Scientist: The target is the Protein NO VEIN C-terminal domain-containing protein from Betaproteobacteria bacterium TMED156: MARNETKLWRKFKEKTPNIIWTRIENSASFGTPDLLGYNKNNTFFTVEMKVIKRYFKFSPHQKSFHIRHPKNSFILAETLAPCSVKLYEGSQILSLVSCTVVPEPLACDFNNISLYLDSL

The starting binder is a nanobody, numbered straight along its chain: QVQLVESGGGLVQAGDSLRLSCAASGRTSRILLMAWFRQAPGKEREFVAAISLIDGSTYYADSVRGRFTISKDNAKNTVNLRMNSLKSEDTAIYYCAASRRLYPWGRLSESKLDYWGQGTQVTVSS

Backbone model:
Amino acid sequence: MARNETKLWRKFKEKTPNIIWTRIENSASFGTPDLLGYNKNNTFFTVEMKVIKRYFKFSPHQKSFHIRHPKNSFILAETLAPCSVKLYEGSQILSLVSCTVVPEPLACDFNNISLYLDSL
Amino acid sequence: QVQLVESGGGLVQAGDSLRLSCAASGRTSRILLMAWFRQAPGKEREFVAAISLIDGSTYYADSVRGRFTISKDNAKNTVNLRMNSLKSEDTAIYYCAASRRLYPWGRLSESKLDYWGQGTQVTVSS
């Protein structure tokens, strides 16, 4: 978990040069996303990182967080499927854990994800 | 919540030029790209051209590259399609489309677009 997400984080940071990132390492607030971002439009947002082999898995606290914060909360997923990195809106979290239909991402590949987050 | 209105279609001769416009209204703040698709009689809707409203980058179908130009009006969420050197095979209903999502250009298909206009007819007589 930590090693694969560390590799994802390193690449993500490299590919998002216009965002000031803060890693959130607060154990007192369960379900808090991994990253706080701040872009050049002065917009704060959060990003939960997930490296997926088969199915999305989120803790109950992570689900609660994203349901309660439907705007400016995002999920960055790395998968084996084509367009291996995808950005989802946090409000899609219940759809992402479904086995039936995976929702469309907001953006895919790092360049488009960077453009998306810069435009917030 | 977003409405797209095409204009500028009509009947022209082969070799002529025509300019289509598409105006977006409603909740347009998160429209990130706009595109043109077309559908000839008896055929499936096909991609023509697209433009990013964020960075202005463009992408064209091979069949129109060098003849068609897509452009945007930054202040108005309006895009134009300048069609030069028109051919009879360009005859189609032209649809404006828009998305709140970003994909690599090679993965942009009609299923990726969130909003569609009603279309404007372009007829190119030989």

Where do they meet?

Colleague: All the structures and outcomes here are predictions from modelled complexes, not measurements. The target offers a strand, L106 to C108, flanked by loop residues E104, P105 and D109, and a helix bearing N112, L115, Y116 and S119. The nanobody's CDR3 lies along the strand, while CDR1 and CDR2 meet the helix. Each step starts from the best design so far, the template.

Scientist: What happens with P104A and K112L, both in the binder's CDR3?

Colleague: The modelled interface deteriorates sharply, and the binder has no reliable placement. Its P104 normally rests against target C108 and D109, and its K112 forms a salt bridge with target E104. Alanine makes the loop less rigid and leucine cannot pair with an acid, so either could be responsible.

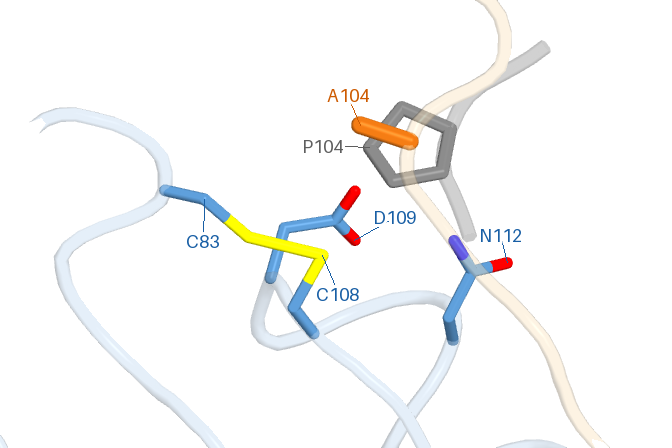
P104A in the binder near target C108 and D109, with the old side chain gray, the new one orange and target residues blue. Each close-up shows one of several predicted models, with close polar atoms joined by dashes; the discussion ignores those that don't recur across predictions.

Scientist: And L33I in CDR1, I54L in CDR2, and S99T and S111E in CDR3?

Colleague: Predicted affinity is higher, and this becomes the template. Only position 54 has steady contact with the target, where leucine, like isoleucine, sits against L115 and S119. Its different branching may suit the helix surface, but this step cannot separate the four substitutions.

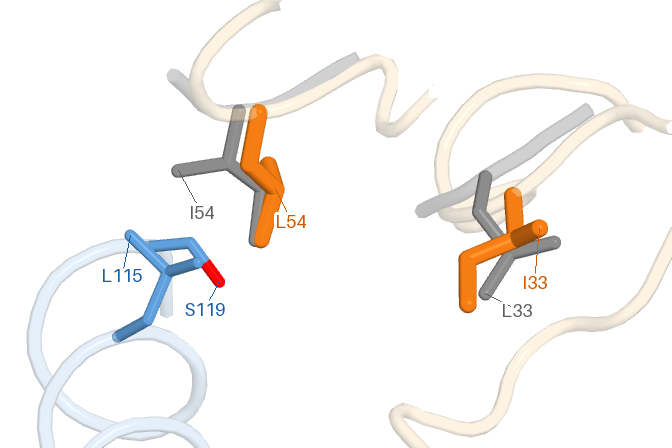
Binder substitutions I54L and L33I, with target L115 and S119.

Scientist: What about L54F with Y103F in CDR3?

Colleague: That is a large predicted loss, with no dependable binding arrangement. Phenylalanine lacks the hydroxyl that would let binder Y103 hydrogen-bond to target E104, though it could still lie against C108. At position 54, a rigid ring may fit poorly against target L115 and S119. Their shares of the loss are unclear.

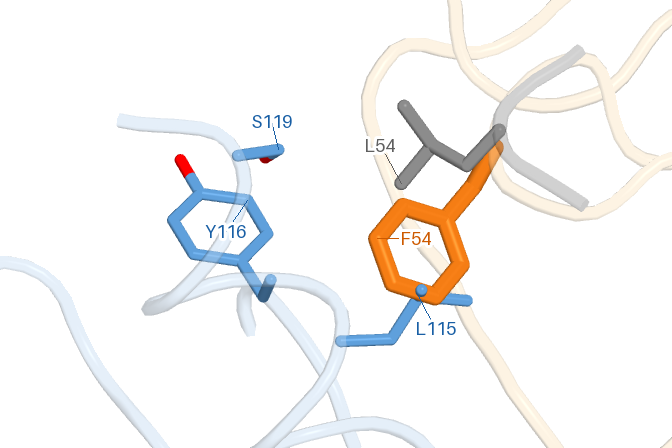
L54F laid onto the earlier design's pose, beside target L115, Y116 and S119.

Scientist: Suppose the only substitution is L54N.

Colleague: Predicted affinity is far lower, and the complex becomes uncertain. Asparagine is close to leucine in size, but polar. That suggests the patch at target L115 and S119 needs a hydrophobic partner.

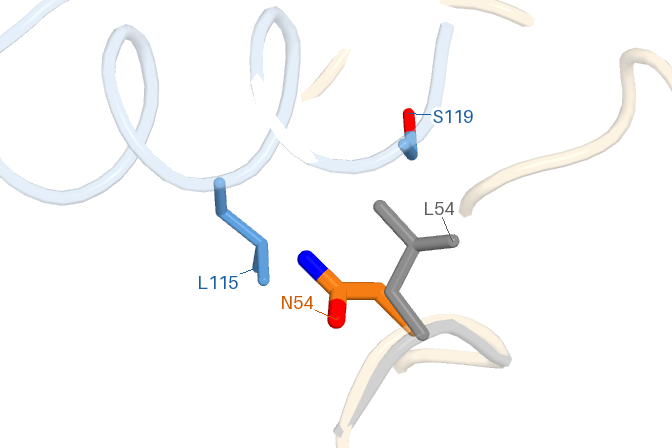
L54N superimposed on the earlier design's pose, with target L115 and S119.

Scientist: How do R30H in CDR1 and L102Y in CDR3 fare?

Colleague: The modelled interface deteriorates badly, leaving no convincing pose. In the template, binder R30 hydrogen-bonds to target S119, including its backbone. Binder L102 pairs backbone to backbone with target L106 and C108, and nestles among A107, N112, L115 and Y116. Histidine may be too short for the first job, and tyrosine too bulky for the second.

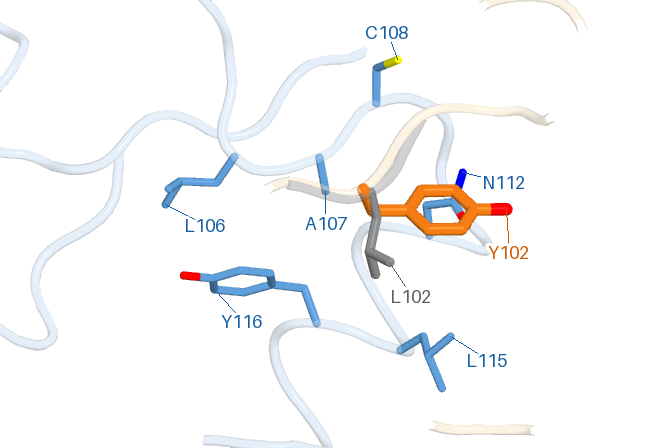
L102Y laid onto the earlier design's pose, among target L106, A107, C108, N112, L115 and Y116.

Scientist: What does R107E in CDR3 do?

Colleague: It brings a predicted gain and joins the template. The arginine lies against target C83, whereas the glutamate only grazes C108. Those contacts don't explain the gain. Reversing the charge might affect the loop's shape or the wider electrostatics.

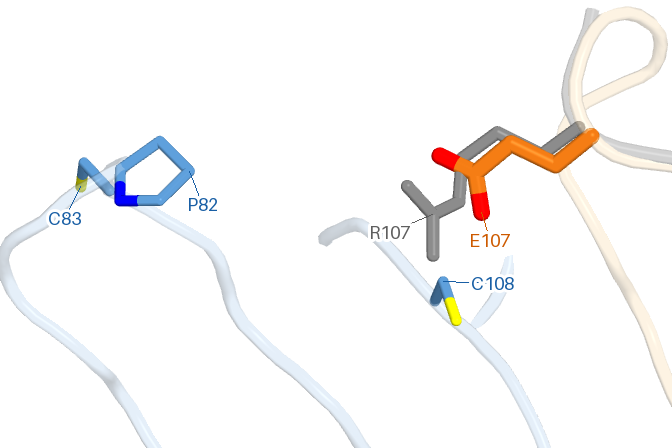
R107E in the binder, with target P82, C83 and C108.

Scientist: And L102P?

Colleague: Predicted affinity falls steeply, and no pose stands out. Proline has no backbone NH to donate and restricts the chain's shape, so it probably disrupts the pairing with target L106 and C108. It also lacks leucine's reach toward the helix.

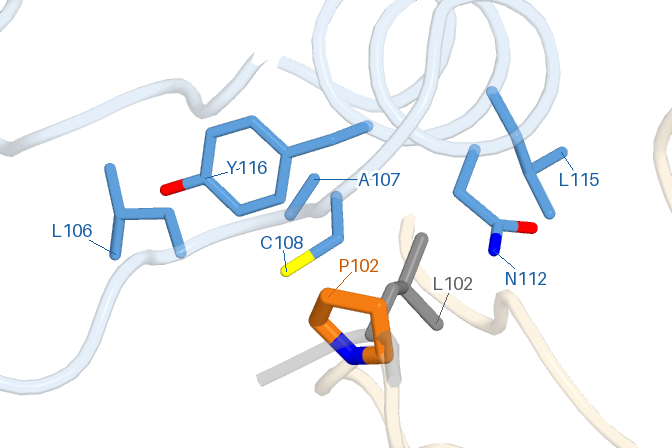
L102P in the binder, with target L106, A107, C108, N112, L115 and Y116.

Scientist: What comes of R100Y, also in CDR3?

Colleague: A large predicted loss. The arginine only brushes target Y116, while the tyrosine settles against L106, and binder Y103 picks up contact with target C108. However, binder R30 loses its hydrogen bonds to target S119. The new packing may shift the binder at the expense of its hold on the helix.

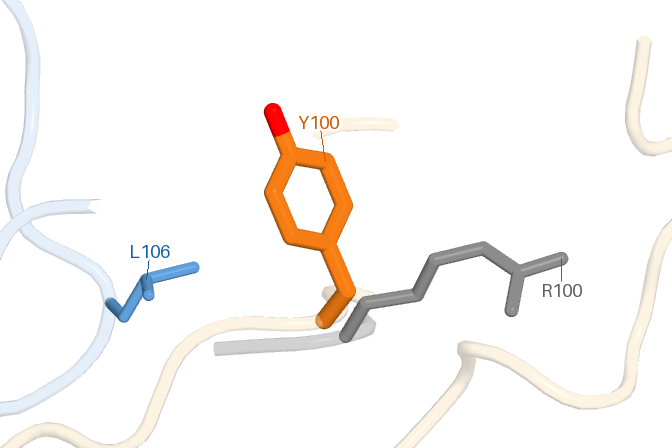
R100Y in the binder, beside target L106.

Scientist: What if L54I restores the starting residue?

Colleague: Predicted affinity is lower, so leucine stays. Both isomers touch target L115 and S119, so the difference presumably lies in finer fit, with isoleucine branching closer to the backbone. This suggests that I54L contributes to the earlier four-substitution gain.

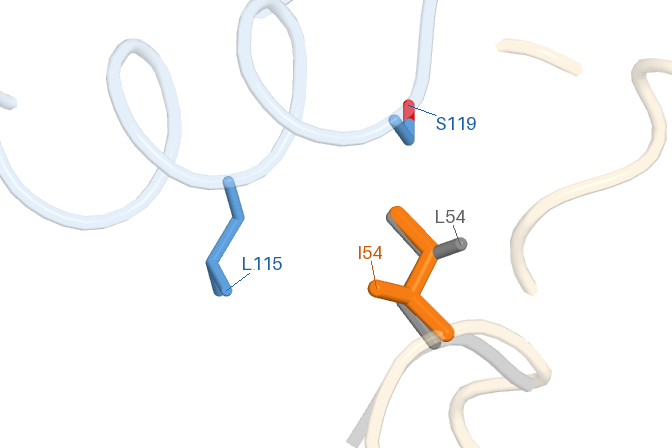
L54I in the binder, against target L115 and S119.

Scientist: How about L54M together with L102F?

Colleague: The modelled interface deteriorates severely, and the binder's position is unresolved. Both replacements are hydrophobic, but methionine is longer and more flexible against target L115 and S119, and phenylalanine puts a broad ring between strand and helix. Shape seems to matter, at one position or both.

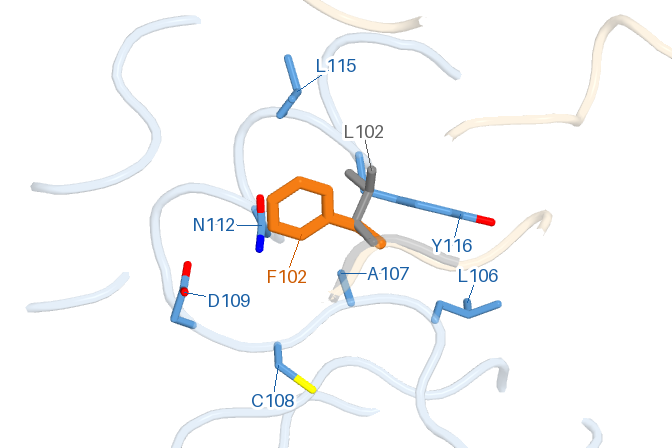
L102F placed on the earlier design's pose, amid target L106, A107, C108, D109, N112, L115 and Y116.

Scientist: What about D55S in CDR2, with R101S, L102I and P104D in CDR3?

Colleague: Together they give a large predicted loss and no trustworthy pose. In the template, binder D55 touches target L115, and R101 hydrogen-bonds to the backbone of target E104 and P105 while lying against them and L106. Serine has little of arginine's reach. Isoleucine reshapes the side chain at 102, and aspartate puts a charge where proline meets target C108. No single cause can be picked out.

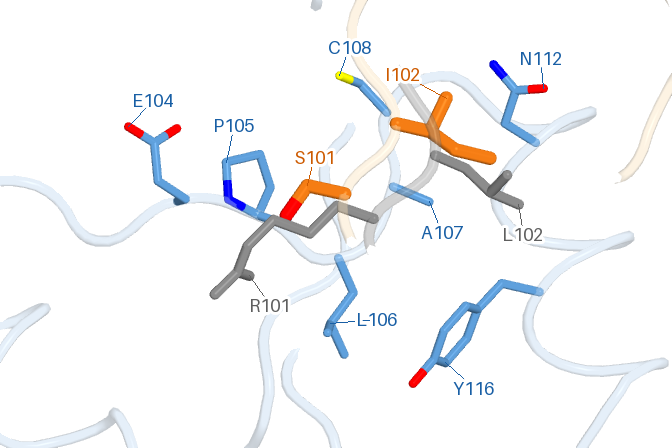
Binder substitutions L102I and R101S, with target E104, P105, L106, A107, C108, N112 and Y116.

Scientist: And S52N in CDR2 with S109T in CDR3?

Colleague: The modelled interface improves, and both carry forward into the template. Binder S52 has no lasting contact, whereas asparagine just reaches target N112 and L115. Position 109 makes no steady contact either way. Asparagine may fill out the rim, but the contact is faint and neither substitution appears alone.

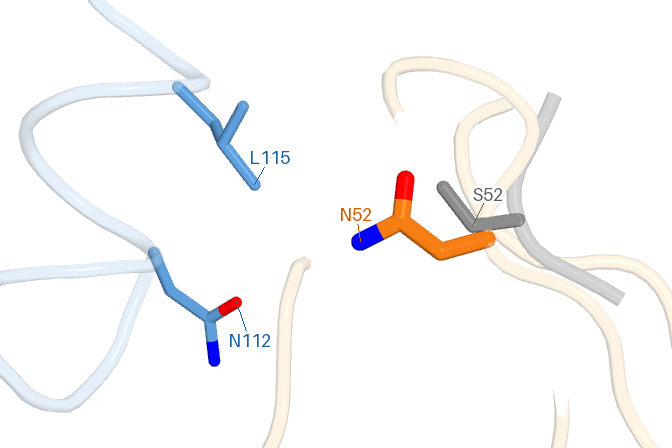
S52N in the binder, near target N112 and L115.

Scientist: What does R30Y do on its own?

Colleague: Predicted affinity drops. The hydrogen bonds to target S119 disappear, and the tyrosine makes only a glancing contact with target K71. Arginine's long, flexible donor side chain seems better suited to the end of the helix. The drop is smaller than with R100Y, which hints that losing these bonds is only part of the trouble there.

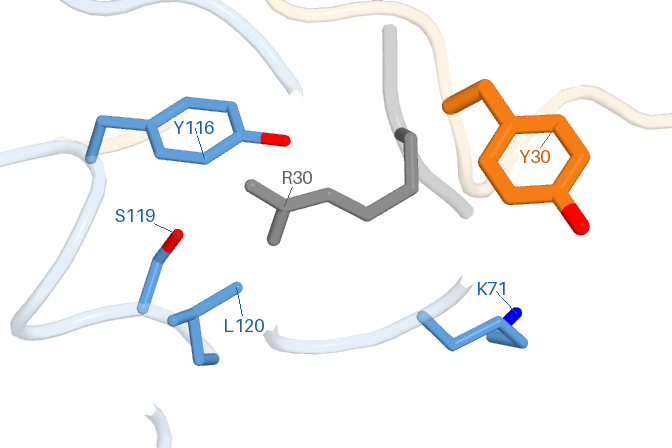
R30Y in the binder, with target K71, Y116, S119 and L120.

Scientist: What happens when L102F is paired with Y103G?

Colleague: Predicted affinity is much lower, with no well-defined complex. The ring may crowd the space that leucine fills by target A107, N112 and Y116. Glycine removes the side chain that hydrogen-bonds to target E104 and loosens the loop. Either could cause the loss.

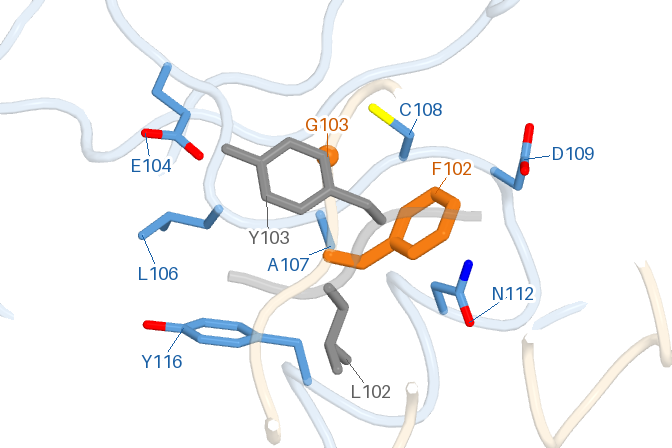
Binder substitutions L102F and Y103G, with target E104, L106, A107, C108, D109, N112 and Y116.

Scientist: And N52W with Y103H?

Colleague: The predicted loss is large, and the docking is again uncertain. Tryptophan may be too big where asparagine skims target N112 and L115. Histidine can hydrogen-bond, but is shorter than tyrosine and may not reach target E104. The two effects can't be separated.

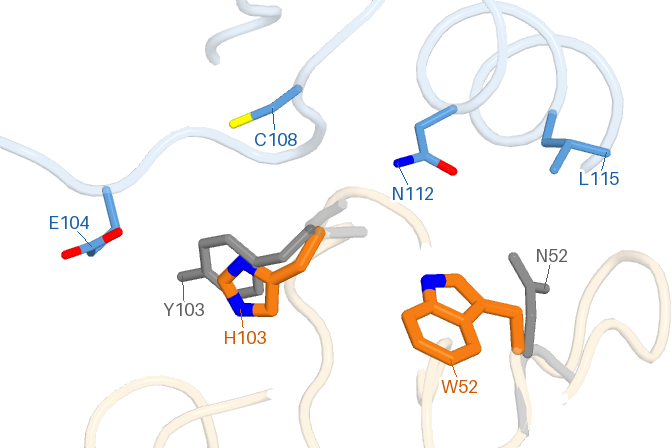
Y103H and N52W laid onto the earlier design's pose, with target E104, C108, N112 and L115.

Scientist: Which design comes out best overall?

Colleague: The one carrying L33I, S52N, I54L, S99T, R107E, S109T and S111E. Its interface is confidently modelled, and its predicted affinity is far higher than at the start: QVQLVESGGGLVQAGDSLRLSCAASGRTSRILIMAWFRQAPGKEREFVAAINLLDGSTYYADSVRGRFTISKDNAKNTVNLRMNSLKSEDTAIYYCAATRRLYPWGELTEEKLDYWGQGTQVTVSS

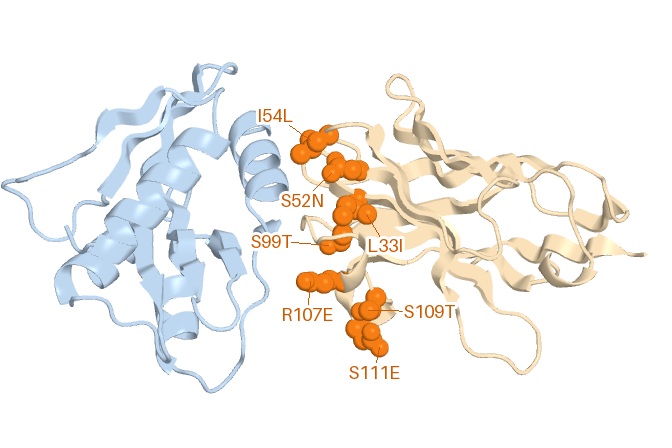
The final complex, with the target pale blue, the binder pale orange and side chains that differ from the start as orange spheres.

Scientist: So what does this target want from a binder?

Colleague: The predictions favor a CDR3 that pairs its backbone with target L106 and C108, with leucine at binder position 102 tucked between strand and helix. Around it, binder R101 bonds to the target's loop backbone, Y103 and K112 engage target E104, and P104 covers target C108. Those four only change alongside other substitutions, so their individual worth is less certain.

On the helix, the predictions favor leucine at binder position 54 against target L115 and S119, and arginine at 30 for hydrogen bonds to S119. Binder L32 and D55 add contact with target Y116 and L115, respectively. They disfavor proline at binder position 102, asparagine or isoleucine at 54, and tyrosine at 30 or 100, and every combination that puts a ring at 102 or replaces Y103 also fares poorly. The predicted gains come from keeping the core while making modest changes around it, including glutamate at binder position 107.